Side-chain changes in a minibinder designed against phosphohistidine phosphatase SixA

The target, SixA from Opitutae, has the sequence: MKTLFLGRHAKSSWDDSGLSDFERPLNDRGERDAPEMGRRLAQKHRTADLILCSAAVRARTTAAILAKEWGYEGDLLLEPKLYEASSSQMLDFIQELEDEATSALVVAHNPTITWLANLLGNLSIGNVPTCGIVALKIPCDKWSEVKVERAELIEFDFPKKVEA

The starting binder, of 90 residues, has the sequence: MNLRELLKLLLKVLQEMERYFRRQGGGSEAVREAESFIDKVMDAVEEVLEDEDDDDDEDYEEMYRAVMMKMLQLLRMFLRARGRNFGEEV

The site is largely built from target loops. It combines a basic patch (Arg8, Lys11, Arg24, Arg29, Arg58) with the rings of Trp14, Tyr83, Pro111 and Trp115. The binder lays its second helix across it, while its first helix reaches target Trp115 and its third reaches Trp14. All structures and outcomes here are computed, not measured. Each step is compared with the parent, the best design up to that point.

1. Swapping binder glutamate 47 to glutamine and aspartate 59 to glutamine is predicted to disfavor binding strongly. Glu47, on the second helix, hydrogen-bonds to target Lys11 and Ser12 and rests against Thr130, but the variant cannot be placed reliably. Since Asp59 lies in a loop without lasting target contact, the lost charge at 47 is the likelier cause.

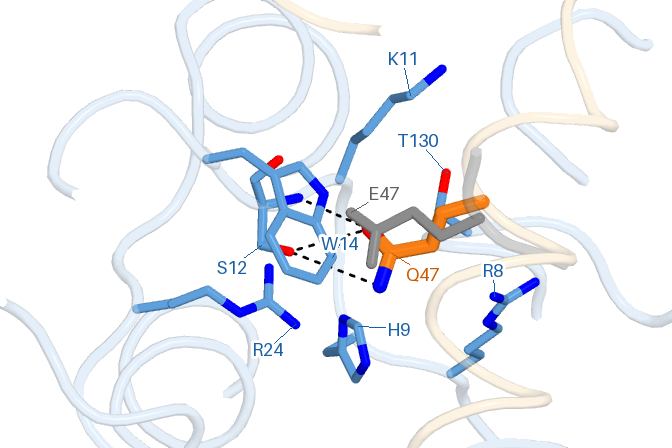
Glutamate 47 to glutamine near target Lys11, Ser12 and Thr130, with the old side chain gray, the new one orange and target residues blue. In every panel, a dashed line is a polar contact in that particular model; the text counts only contacts that most of the models share.

2. If glutamate 47 to leucine and aspartate 51 to tryptophan are introduced, the prediction is severe impairment. No dependable binding position emerges. Leucine's side chain cannot hydrogen-bond to target Ser12, and tryptophan cannot keep the salt bridges from Asp51 to target Lys11 and Arg29.

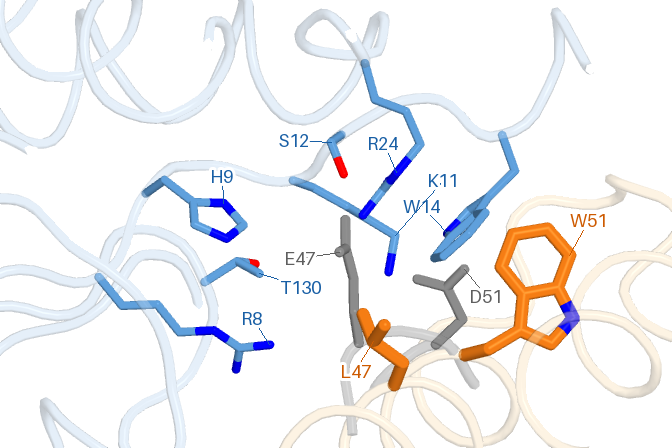
Glutamate 47 to leucine and aspartate 51 to tryptophan near target Lys11, Ser12 and Trp14.

3. For aspartate 43 to tyrosine with glutamate 52 to leucine, the computed effect is highly unfavorable. Glu52 only grazes target Lys160, whereas Asp43 pairs with Arg8 and Arg58 and hydrogen-bonds to His9 and Asn110. A bulky neutral ring probably suits this charged pocket poorly, although the variant's placement is too uncertain to confirm it.

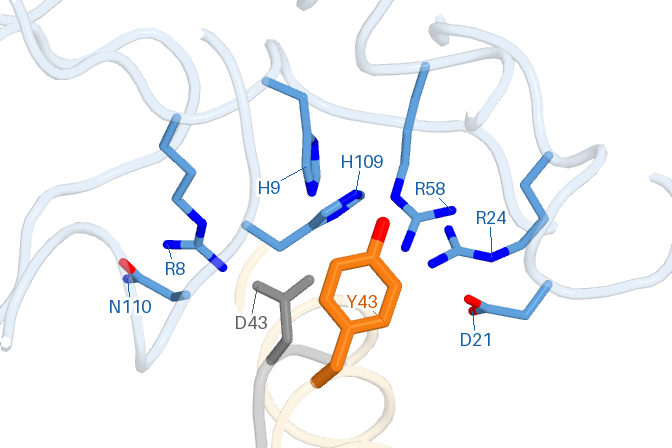
Aspartate 43 to tyrosine, overlaid on the parent's pose, near target Arg8, His9, Arg58 and Asn110.

4. Glutamate 47 to glutamine, combined with glutamate 50 to alanine, greatly weakens the predicted interaction. Glu50 forms salt bridges with target Arg8 and Lys11 and hydrogen-bonds to Thr130, none of which a methyl group can do. With both acids gone from this helix face, the binder finds no convincing orientation.

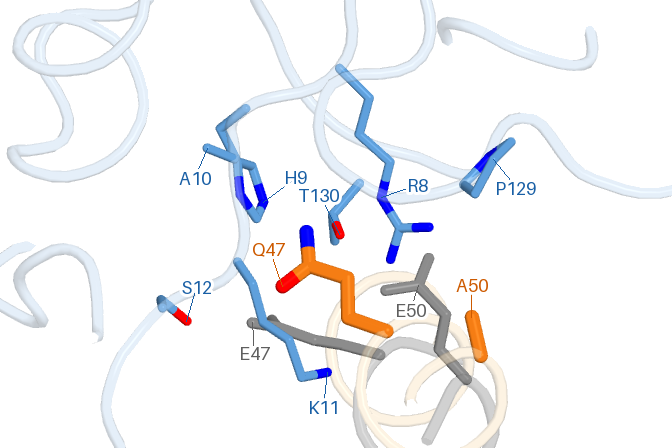
Glutamate 47 to glutamine and glutamate 50 to alanine, overlaid on the parent's pose, near target Arg8, Lys11 and Thr130.

5. Swapping arginine 22 to valine and glutamate 47 to glutamine strongly disfavors modelled binding. Arg22, on the first helix, merely brushes target Trp115. The complex is again uncertain, and the recurrence of Gln47 suggests that an amide of similar size cannot stand in for the carboxylate.

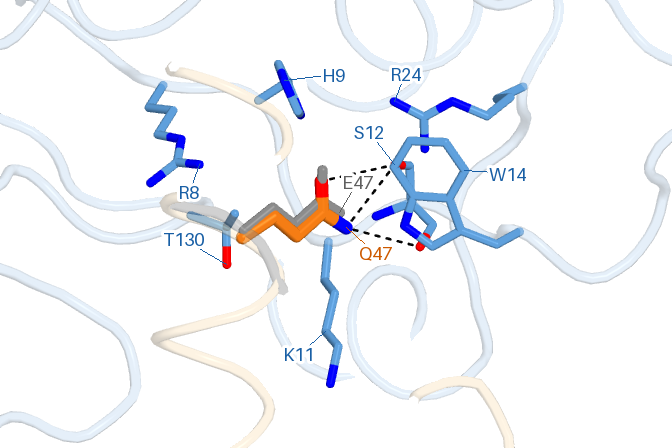
Glutamate 47 to glutamine beside target Lys11, Ser12 and Arg24.

6. With glutamate 18 to valine and glutamate 47 to threonine, the expected result is marked impairment. Glu18 lies against target Trp115 in the parent, but the variant has no trustworthy interface to compare. Threonine is uncharged and perhaps too short to reach the partners of Glu47.

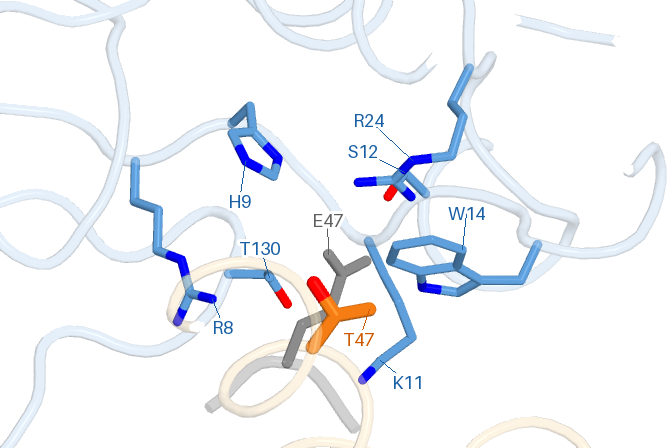
Glutamate 47 to threonine near target Lys11, Ser12 and Thr130.

7. For aspartate 43 to glutamate with glutamate 47 to histidine, the predicted effect is very unfavorable. Glu43 keeps the charge facing target Arg8 and Arg58 but adds length, while His47 brings a mostly neutral ring beside Lys11. The binder cannot be positioned with confidence, and the swaps cannot be judged separately.

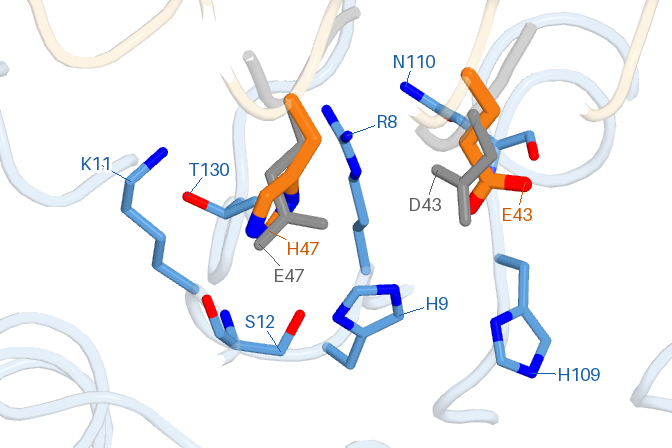
Glutamate 47 to histidine and aspartate 43 to glutamate near target Arg8, His9, Lys11 and Asn110.

8. Aspartate 39 to phenylalanine, together with lysine 40 to glutamine, greatly strengthens the predicted interaction. Asp39 touches only target Pro111, whereas Phe39 also meets Glu84, Ser86 and Trp115, plausibly covering ring surfaces that suit an aromatic group better than an acid. Gln40 trades lysine's salt bridge to Glu84 for hydrogen bonds to Tyr83 and Glu84, and rests against Asp21. Binder Asp43 also gains a hydrogen bond to target His109. The credit belongs to the pair, and this variant becomes the parent.

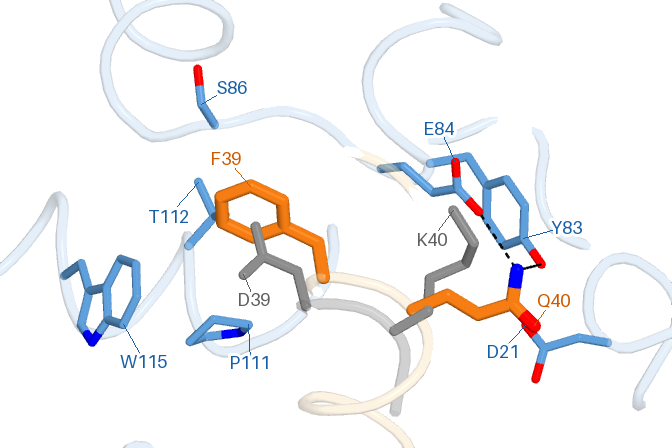
Aspartate 39 to phenylalanine and lysine 40 to glutamine among target Tyr83, Glu84, Pro111 and Trp115.

9. Swapping serine 36 to asparagine and aspartate 51 to tyrosine, both on the second helix, is predicted to favor binding. Ser36 sits against target Glu84, while Asn36 only skims Glu84 and Gln89. Asp51, by now simply touching target Lys11, gives way to a ring that contacts Lys11 and Trp14 and hydrogen-bonds to the Ser12 backbone, making Tyr51 the likelier contributor. Binder Glu47 gains a hydrogen bond to target Trp14, though Asp43 loses its bonds to Arg8 and His9. Both swaps are carried forward.

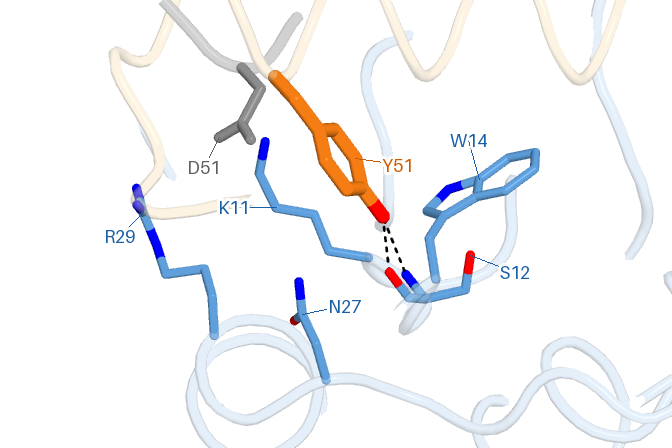
Aspartate 51 to tyrosine beside target Lys11, Ser12 and Trp14.

10. If glutamine 15 to asparagine and glutamate 18 to phenylalanine are introduced, the forecast is severe impairment. Both original first-helix residues lean on target Trp115. The shorter Asn15 scarcely reaches it, and Phe18 makes no sustained target contact, so a nearby tryptophan does not guarantee aromatic packing. Binder Phe39 also loses touch with target Glu84.

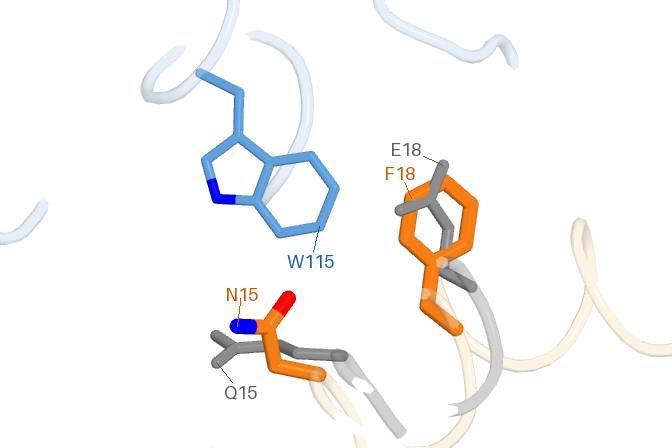
Glutamine 15 to asparagine and glutamate 18 to phenylalanine near target Trp115.

11. For glutamate 46 to glutamine with glutamate 50 to leucine, the modelled effect is strongly unfavorable. Gln46 preserves the hydrogen bond to target Asn110 and the contact with Pro111. Leu50 still touches Pro129 but gives up the salt bridge to Arg8 and the hydrogen bonds to Thr130, which points to position 50 as the main cost.

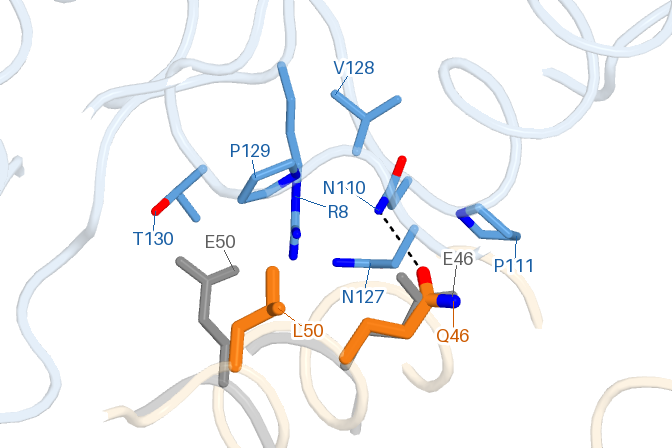
Glutamate 50 to leucine and glutamate 46 to glutamine near target Arg8, Asn110, Pro129 and Thr130.

12. Glutamate 47 to asparagine, paired with aspartate 59 to glutamate, sharply weakens the computed interaction. In the current parent, Glu47 forms salt bridges with target Arg24 and Arg58 and hydrogen-bonds to Ser12 and Trp14. The variant has no credible placement, more probably because of the short, neutral Asn47 than the conservative change in the loop.

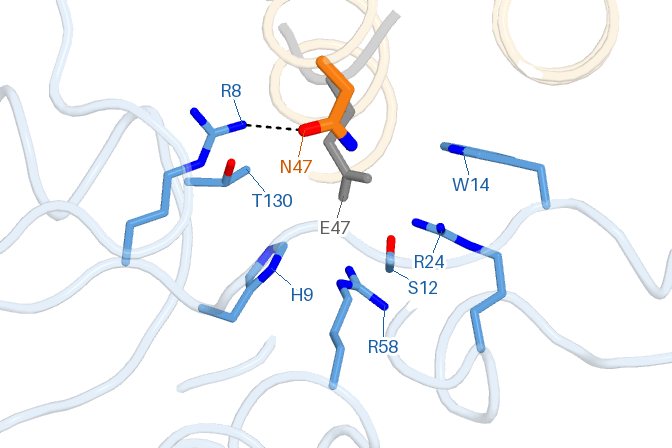
Glutamate 47 to asparagine near target Ser12, Trp14, Arg24 and Arg58.

13. Swapping alanine 44 to leucine and glutamate 46 to serine disfavors predicted binding. Leu44 meets target Trp14, as alanine does. Ser46 gives up Asn110 and Pro111 for a glancing contact with Arg8, presumably because it is too short. Binder Glu47 also loses its hold on target Trp14.

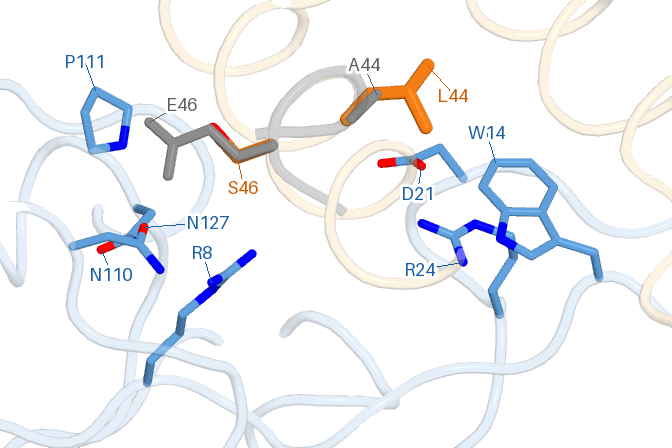
Glutamate 46 to serine and alanine 44 to leucine near target Arg8, Trp14, Asn110 and Pro111.

14. With glutamate 46 to serine and glutamate 47 to asparagine, the prediction is heavy impairment. These swaps shorten and neutralize the side chains facing target Asn110, Arg24 and Arg58. No reliable complex results, as with Asn47 in step 12.

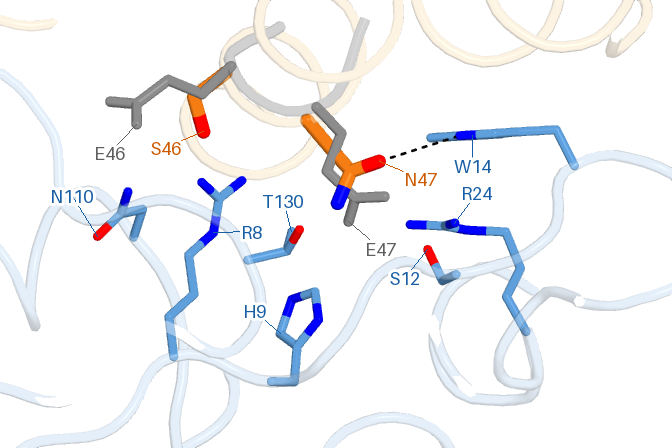
Glutamate 47 to asparagine and glutamate 46 to serine near target Ser12, Arg24 and Asn110.

15. For glutamate 18 to phenylalanine with glutamate 47 to asparagine, the expected effect is very unfavorable. The parent's contacts from these positions to target Trp115, Arg24 and Arg58 give way to an unresolved interface. Each swap has already appeared in a much poorer variant, so either may contribute.

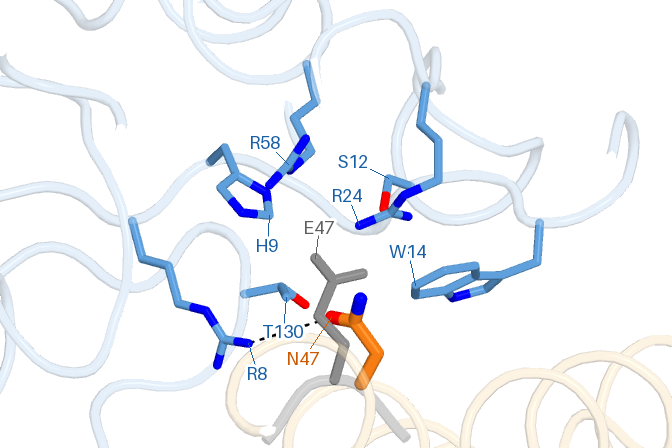
Glutamate 47 to asparagine beside target Trp14, Arg24 and Arg58.

16. Glutamate 46 to serine, with methionine 63 to tyrosine, weakens the predicted interaction. Tyr63, on the third helix, keeps methionine's contact with target Trp14. Ser46 now hydrogen-bonds to Arg8 but again abandons Asn110 and Pro111, and binder Glu47 again loses Trp14. The resemblance to step 13 implicates the serine.

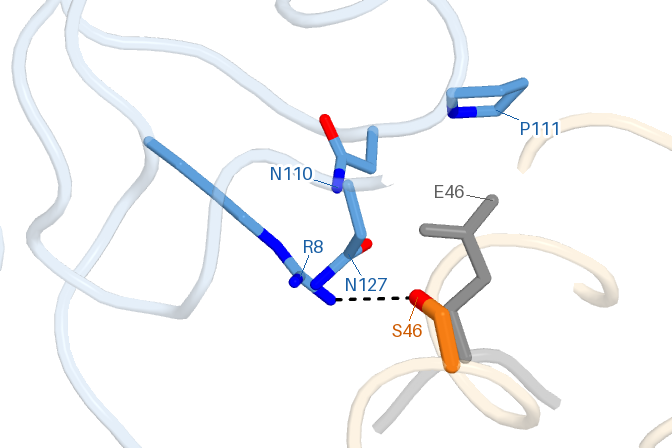
Glutamate 46 to serine near target Arg8, Asn110 and Pro111.

The best design is that of step 9, carrying Asn36, Phe39, Gln40 and Tyr51. Its interface is modelled with confidence, and it is predicted to bind far better than the starting design.

Its sequence is: MNLRELLKLLLKVLQEMERYFRRQGGGSEAVREAENFIFQVMDAVEEVLEYEDDDDDEDYEEMYRAVMMKMLQLLRMFLRARGRNFGEEV

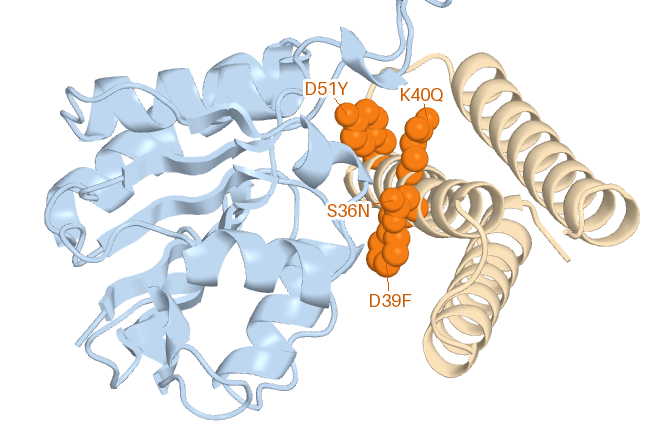
The final complex, with the target pale blue, the binder pale orange and the side chains that differ from the start as orange spheres.

The predictions favor a second helix with an acidic core. Binder Asp43 faces target Arg58 and His109, Glu47 pairs with Arg24 and Arg58, and Glu50 engages Arg8 and Thr130. Position 47 has the most evidence, since every variant replacing its glutamate fares far worse, though always alongside another swap. Position 46 appears to need a long polar side chain that reaches target Asn110 and Pro111.

Around this core, the predictions favor phenylalanine at binder position 39 against target Pro111 and Trp115, glutamine at 40 bonding to Tyr83 and Glu84, and tyrosine at 51 beside Lys11 and Trp14. Binder Gln15, Glu18 and Met42 further cover target Trp115, while Ala44, Met63 and Ala66 cover Trp14. On this computed evidence, a design should avoid neutralizing the core acids, shortening position 46, or trading the first helix's existing contacts for an aromatic ring that fails to reach the target.